Minibinder mutants against an Exobasidiales RlpA-like protein

The target was the RlpA-like protein double-psi beta-barrel domain-containing protein from Exobasidiales.

Target sequence: MRLSTIALTLFAVGVSASMATEDLSPRSSAVASRDFERKIQARDPKKHHHKQRGDMLLTDAKFTWYGGGQLDAPACGGPTPNRNDRVVAVPTSSPAKCGDEVHLHHGGKMVKAKVVDYCSGCSDHQFDLTQGTFEALAALEVGELSGAHVRIIPQ

Starting binder sequence: NYWEELVRAESSRAGFIALAQRGLREYRERREQNPSPENRRALREFIDFLRLQFRARGIPFRIQ

A model of the two together, with the target as the first chain:
């Protein structure tokens, strides 16, 4: 209500206010993360020659969970995950790629997961966790964890 | 795409969920009958479409 409603409603006027709110918040964080990754690769061409992607930190992350039919035919290939597998679907804009390990941090807790899918409906810093992965951080009924961070460990 | 058109056009919550489930079952049956890369990709693309539809409507994607 405070910042997102007042600023966006004054200009947007459309029913798309929720989409405009999304655009303002996650895009700033996503742009900063992408700039950091680009600058690292441009400054150190030796890493490109060694084929090494360095560890990455994403802040202002959001965790949701997915299950059921969404698990089938994961984009990275391989079998359909079980609900308790430690795996995640990442945004299509993410620096995390198929097979990477991610350390998902929230509220002083951490869980490790493997990237197996892409989440086409996720915002730029939103990671979709299997139910078992999410349950390591909070009850499923919470639905969403904000203010999280993610360490991406390229494989 | 026939299932995407039906799902996109359905305005009721219960009808939307029912059509999403039926479309998902049909794509899975095609993959089971012929597990080709094309049928796997078609199933994945329909799942991606559903993710966007459930998100746009504010409905958690919980169907099997």
């Amino acid at each position: 209500m405070r910042l997102s409603t007042i600023a966006l409603t004054l200009f947007a006027v459309g029913v798309s206010a929720s989409m405009a709110t999304e655009d303002l918040s996650p895009r700033s964080s996503a742009v900063a993360s992408r700039d950091f990754e680009r600058k690292i690769q441009a400054r150190d061409p030796k890493k490109h020659h060694h084929k090494q992607r360095g560890d990455m930190l994403l802040t202002d992350a959001k965790f949701t969970w997915y299950g059921g039919g969404q698990l089938d035919a994961p984009a990275c290939g391989g079998p359909t995950p079980n609900r308790n597998d430690r795996v995640v679907a990442v945004p299509t804009s993410s620096p995390a790629k198929c097979g990477d390990e991610v350390h998902l941090h929230h509220g002083g807790k951490m869980v490790k997961a493997k990237v197996v899918d892409y989440c086409s409906g996720c915002s730029d810093h939103q990671f979709d966790l299997t139910q078992g992965t999410f349950e390591a951080l909070a009850a499923l009924e919470v639905g969403e964890l904000s203010g999280a961070h993610v360490r991406i460990i390229p494989q | 795409n026939y299932w995407e058109e039906l799902v996109r056009a359905e305005s009721s919550r219960a009808g939307f969920i029912a059509l999403a489930q039926r479309g998902l079952r049909e794509y899975r049956e095609r993959r089971e009958q012929n597990p080709s890369p094309e049928n796997r990709r078609a199933l994945r693309e329909f799942i991606d479409f559903l993710r966007l539809q459930f998100r746009a409507r504010g409905i958690p994607f919980r169907i099997q």

All structures and binding changes here were computed, and none was measured.

1. L52→I altered a binder leucine in helix 3 that grazed the target's S120 and G121. Once it was introduced, the predicted interaction remained about the same. Isoleucine rested against S120, apparently an equivalent hydrophobic contact. The starting design stayed as the template, the best design so far, on which each mutant was built.

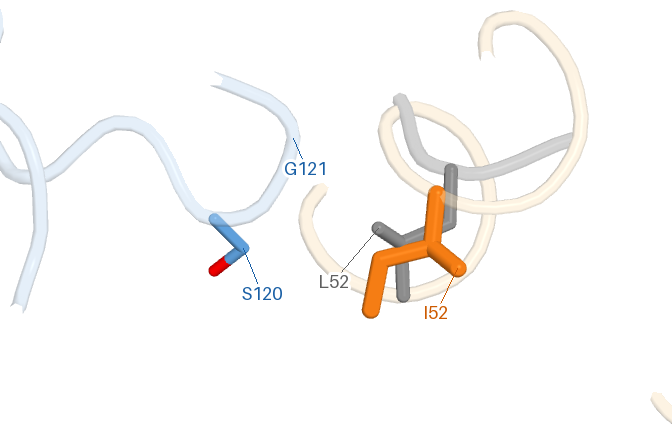
L52→I beside target S120 and G121, with the old side chain gray, the new one orange and target residues blue. Each close-up shows one of several predicted models, with close polar atoms joined by dashes; the discussion ignores those that don't recur across predictions.

2. R51→V replaced a helix 3 arginine that hydrogen-bonded to target Q70 and lay against C119. Judged against the template, the mutant's predicted hold was looser, and it could not be docked reliably. Valine probably lacked the reach and polar groups this position used.

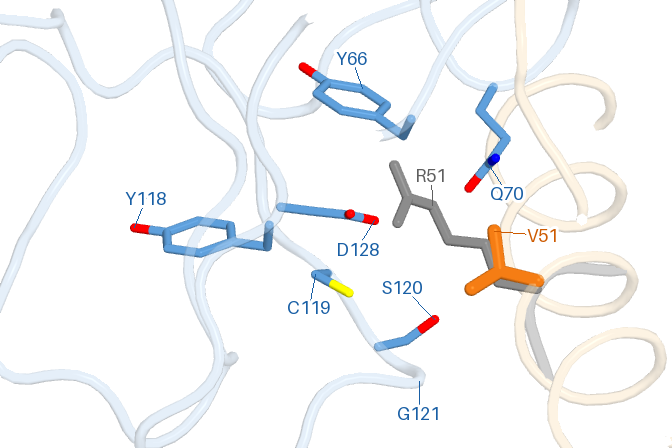
R51→V overlaid on the template's pose, near target Q70, C119 and D128.

3. L24→A + I47→L + I63→F + Q64→N spanned helix 2, helix 3 and the binder's tail. L24 brushed target G69, I47 touched Q70 and D72, I63 shared a backbone hydrogen bond with G69, and Q64 skimmed G68 and G69. When these mutations were modeled, the complex was destabilized and its arrangement became uncertain. All four bordered one stretch of the target, so none could be blamed individually.

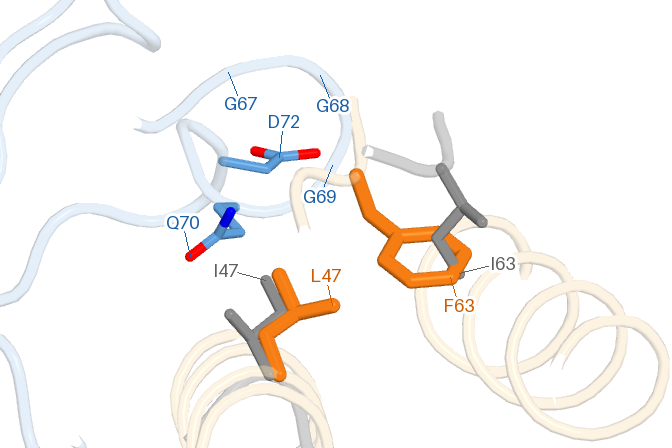
I63→F and I47→L overlaid on the template's pose, near target G69, Q70 and D72.

4. R44→Y exchanged a helix 3 arginine lying against target A75. Were the binder to take it on, the expected result would be a loss of binding. No dependable placement emerged. A rigid, uncharged ring may have suited this spot, near the target's acidic D117, less well than flexible, positive arginine.

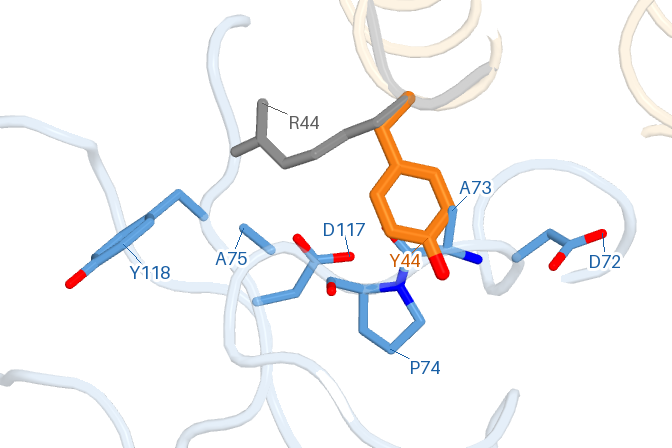
R44→Y overlaid on the template's pose, near target A73, A75 and D117.

5. E4→L + R31→V changed a helix 1 residue with no lasting target contact and a helix 2 arginine salt-bridged to target D72. The predicted effect on binding was a reduction, with the docking left unresolved. Losing the charge pair may have contributed, though neither mutation was tested alone.

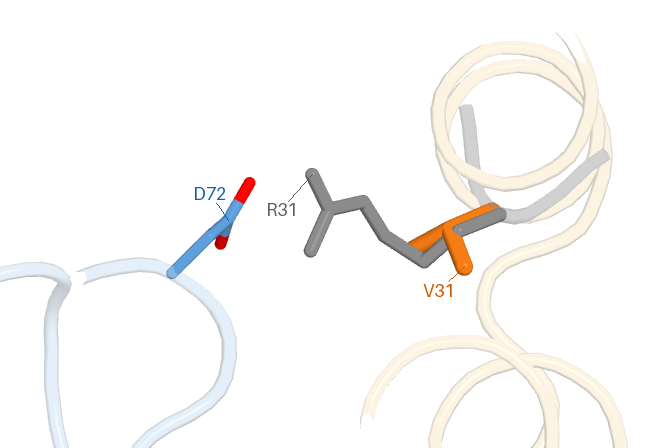
R31→V overlaid on the template's pose, near target D72.

6. V7→L + Q21→E + R31→Y + L52→E touched all three helices. V7 and Q21 had no regular target partner, R31 paired with target D72, and L52 grazed S120 and G121. Set against the template, the mutant's predicted binding was inferior, and its position was unclear. Adding two acids while removing a base may have been unfavorable against a surface bearing aspartates.

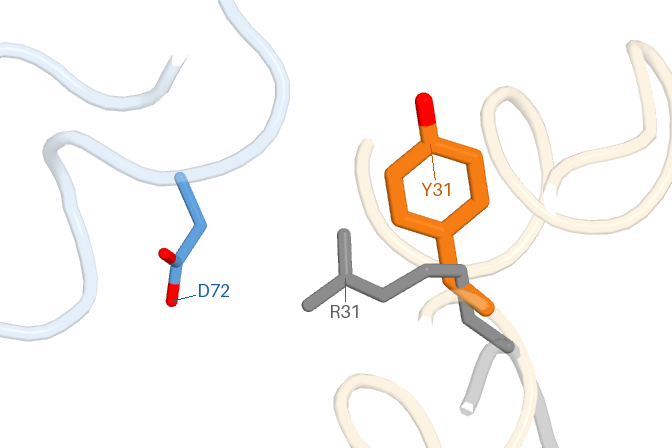
R31→Y near target D72.

7. R55→K swapped a helix 3 arginine that lay on target G121 and hydrogen-bonded to its backbone. Once it was introduced, the predicted interaction strengthened. Lysine kept those contacts, and binder Q64 gained a backbone hydrogen bond with target G69. The slimmer side chain may have let the binder settle more closely. This mutant became the template.

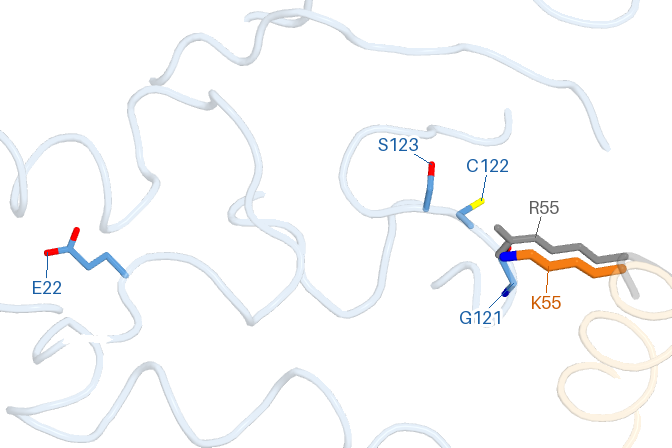
R55→K beside target G121, C122 and S123.

8. R31→L + K55→H replaced the binder's salt bridge from helix 2 to target D72 and its lysine bonded to G121. Judged against the template, the predicted hold was far looser, with no trustworthy docking. Histidine may have been too short to reach G121, but its effect could not be separated from the lost charge at 31.

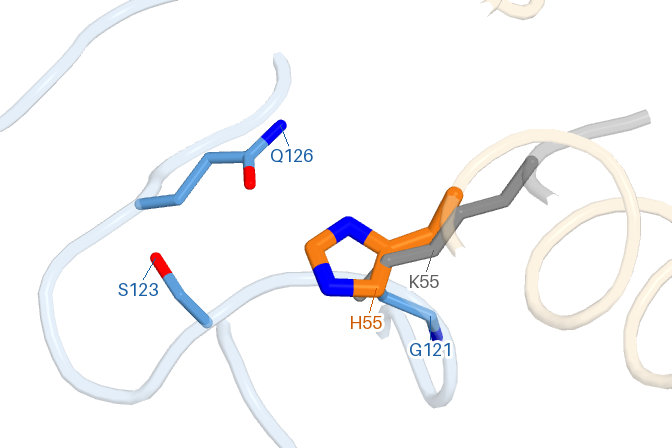
K55→H near target G121, S123 and Q126.

9. R44→F + L52→Q altered helix 3 where it met target A75 and, lightly, S120 and G121. When the pair was modeled, the complex was greatly destabilized and had no well-defined geometry. The result echoed tyrosine at 44, suggesting that aromatic rings fitted poorly there, although glutamine at 52 may also have mattered.

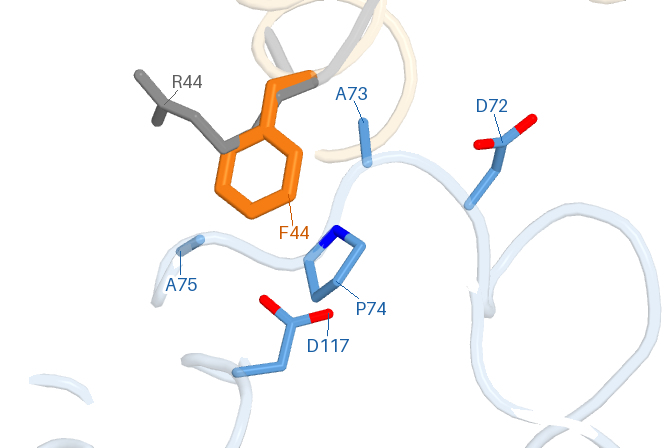
R44→F overlaid on the template's pose, near target A73, A75 and D117.

10. E4→L + G23→A + E38→S + L52→K changed three binder residues without sustained target contact, one per helix, plus the leucine skimming target S120 and G121. With these, the expected result was a large loss of binding. The mutant could not be placed with confidence. Burying a charge at 52 was one possible cause, and disturbing the binder's own fold another.

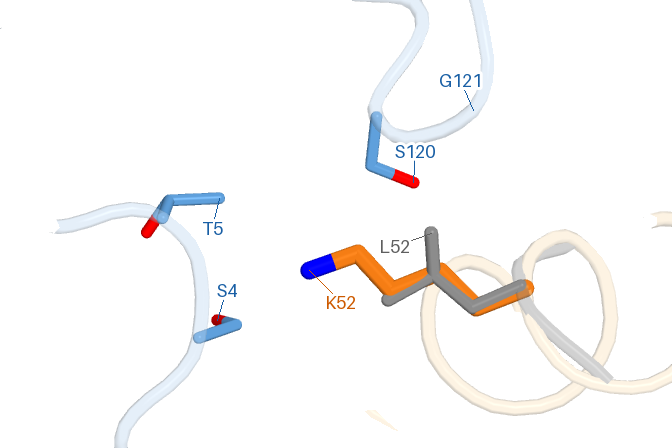
L52→K overlaid on the template's pose, near target S120 and G121.

11. S11→Q + E45→W altered a binder loop and helix 3, at positions with no persistent target contact. The predicted effect on binding was an improvement. Neither new residue engaged the target steadily. Elsewhere, binder R28 came to touch target G69, while R40 left G77 and I63 lost its backbone bond to G69. These contacts did not explain the gain. Both mutations entered the template.

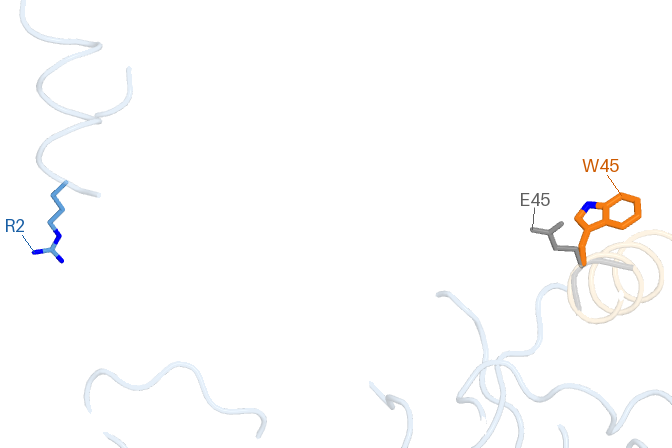
E45→W near target R2.

12. R51→H replaced the binder arginine that now lay against target C119 and formed a salt bridge with D128. Set against the template, the mutant's predicted binding was far inferior. Histidine touched S120 and G121 instead, the binder shifted, and its K55 lost the hydrogen bond to G121. In this template, the shorter, mostly neutral ring apparently could not make up for the salt bridge.

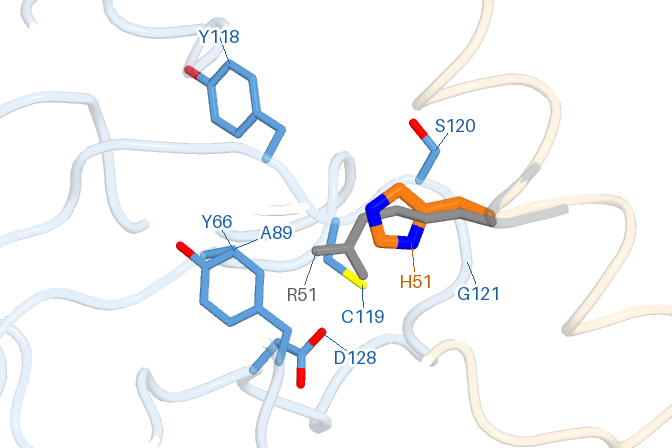
R51→H among target C119, S120, G121 and D128.

13. D48→E + R62→Y changed a helix 3 aspartate touching target S120 and a tail arginine that lay on W65 and hydrogen-bonded to the backbones of W65 and G143. Once both were introduced, the predicted interaction weakened sharply, leaving the docking in doubt. Either crowding at S120 or the loss of arginine's hydrogen bonds could have been responsible.

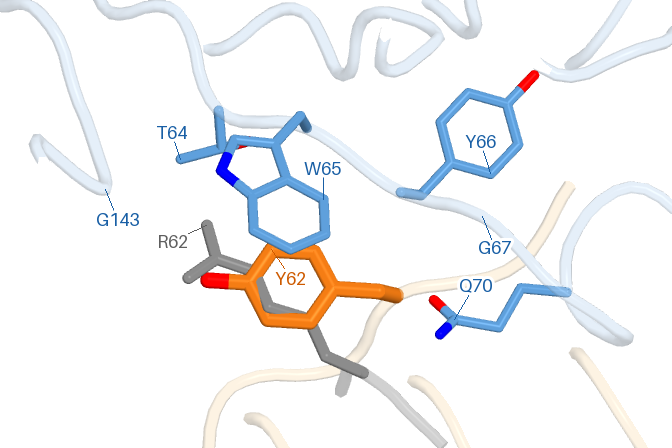
R62→Y overlaid on the template's pose, near target W65 and G143.

14. R28→W + R44→N + R51→K + R62→K replaced four binder arginines. R28, in helix 2, was salt-bridged to target D72, R44 to D117 and R51 to D128, while R62 bonded to the W65 and G143 backbones. Judged against the template, the predicted hold was much looser, and no clear complex emerged. Removing the charges facing D72 and D117 was a plausible cause, though no mutation was isolated.

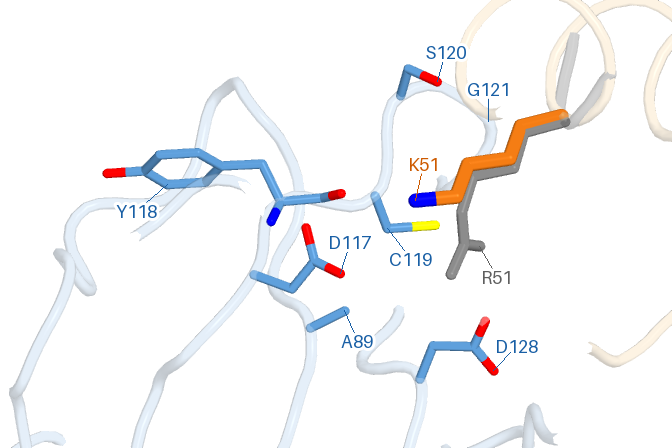
R51→K overlaid on the template's pose, near target C119 and D128.

15. R40→F + L52→Y put aromatic rings into helix 3. R40 had touched target A73 and hydrogen-bonded to the backbones of P74 and G78, and L52 had rested on S120. When the pair was modeled, the complex was strongly destabilized and its orientation was uncertain. Phenylalanine could not donate arginine's hydrogen bonds, and tyrosine may have been too bulky.

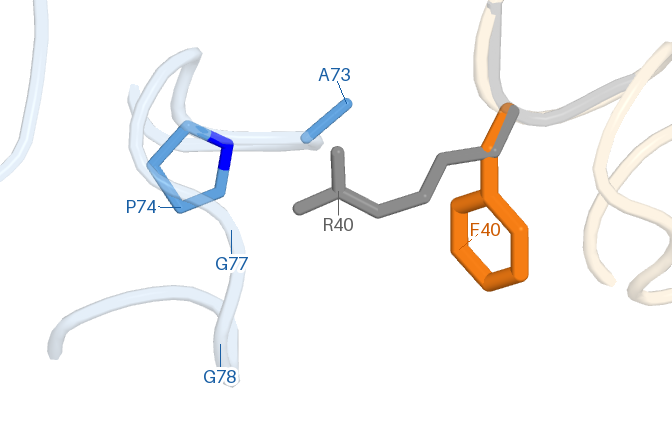
R40→F overlaid on the template's pose, near target A73, P74 and G78.

16. L24→H replaced a helix 2 leucine lying against target G69. Were the binder to adopt it, the expected result would be a loss of binding. Histidine kept that contact and hydrogen-bonded to D72 and the G69 backbone, while binder R44 gained a bond to the Y118 backbone. However, binder R31 lost its salt bridge to D72, R28 left G69, and R62 lost its bond to G143. The losses seemingly outweighed the gains.

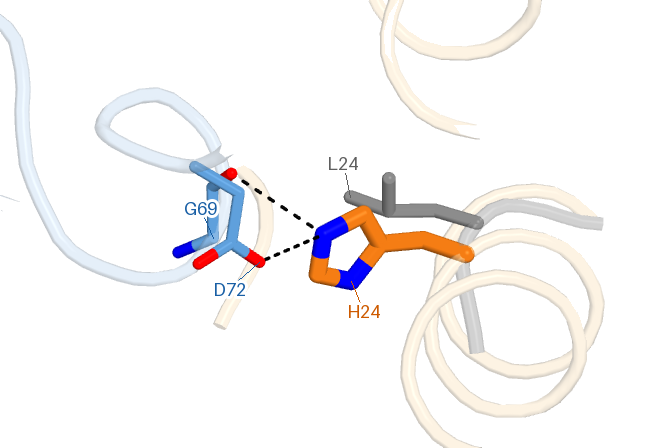
L24→H beside target G69 and D72.

17. L24→H + Y27→L + R31→Y + R51→H combined three helix 2 mutations with one in helix 3. L24 had touched target G69, Y27 had no stable target partner, and R31 and R51 had been salt-bridged to D72 and D128. The predicted effect on binding was a large improvement. H24 again bonded to G69 and D72, H51 lay against G121, and L27 and Y31 made no lasting target contact. Binder R40 regained G77 and I63 recovered its backbone bond to G69, although R28 left G69 and R62 lost G143.

Each histidine alone had lowered predicted binding, so the gain depended on context. Perhaps H24 served D72 better once R31 no longer competed for it, but no mutant isolated this. All four mutations were carried forward.

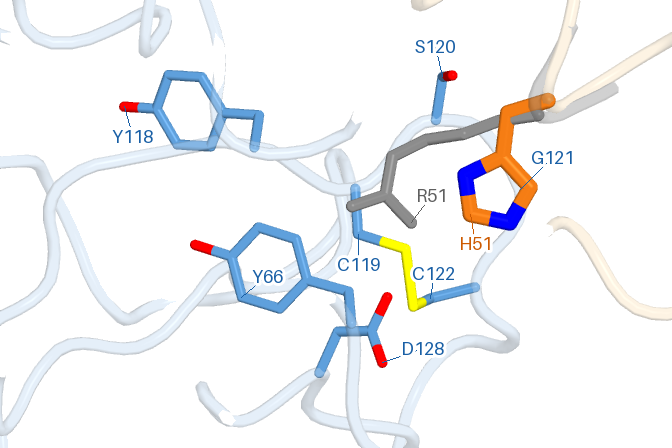
R51→H among target C119, S120, G121 and D128.

18. R40→A + L43→F + I47→V + R62→H altered helix 3 and the tail. R40 had bonded to the target's P74 and G78 backbones, L43 touched D72 and A73, I47 touched D72, and R62 bonded to W65. Set against the template, the mutant's predicted binding was far inferior, with no reliable placement. Lost hydrogen bonds and an altered fit around D72 may both have contributed.

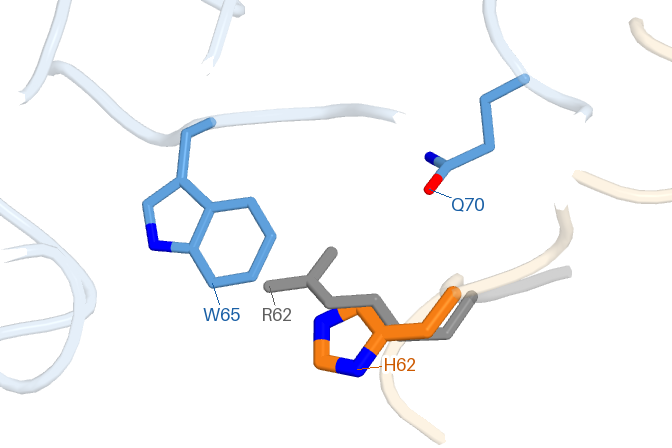
R62→H overlaid on the template's pose, near target W65 and Q70.

19. R28→K exchanged the helix 2 arginine that lay against target D72 and formed a salt bridge with it. Once it was introduced, the predicted interaction persisted largely unaltered. Lysine kept both interactions, though binder L43 lost touch with D72. A positive charge seemed sufficient here, and the template retained arginine.

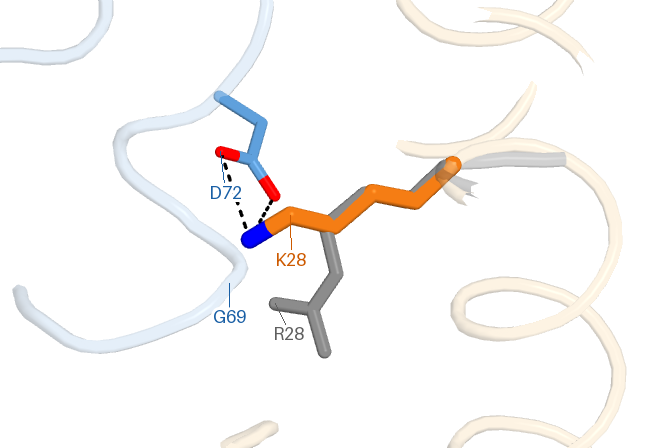
R28→K near target G69 and D72.

The best design was mutant 17, carrying S11→Q + L24→H + Y27→L + R31→Y + E45→W + R51→H + R55→K. Its interface was modeled with confidence, and its predicted binding was far better than the starting design's.

Final binder sequence: NYWEELVRAEQSRAGFIALAQRGHRELRERYEQNPSPENRRALRWFIDFLHLQFKARGIPFRIQ

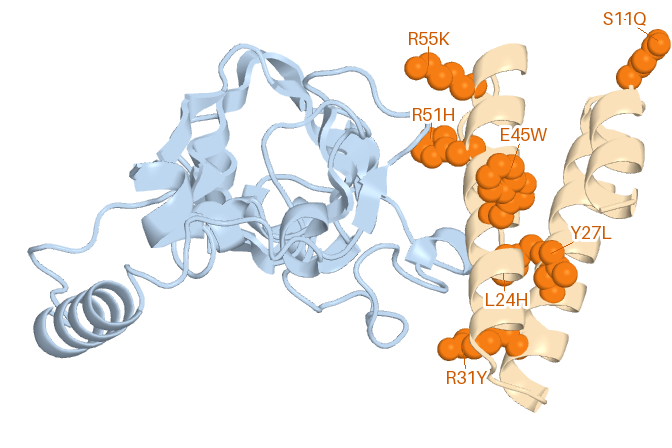
The whole final complex, with the target pale blue, the binder pale orange and side chains differing from the start as orange spheres.

The predictions favored a binder that met the target's aspartates with positive charges and its exposed loop backbone with hydrogen-bond donors. Target D72 was served by arginine or lysine at binder position 28 and by H24, with hydrophobic L43 and I47 alongside. Binder R44 paired with target D117 and bonded to A73, while R40 held the P74 and G78 backbones. At target S120 and G121, the preferred arrangement was binder D48, leucine or isoleucine at 52, and lysine at 55. The binder's tail, F61 to I63, bonded to target Q70, W65 and G69.

The predictions disfavored aromatic rings at 44, valine at 51, and histidine at 24 or 51 introduced alone. Mutants that replaced R40 or R62, or put polar or bulky residues at 52, also fared worse, though always with other mutations present. The salt bridges from 31 and 51 proved dispensable in the models, but only when 24, 27, 31 and 51 changed together.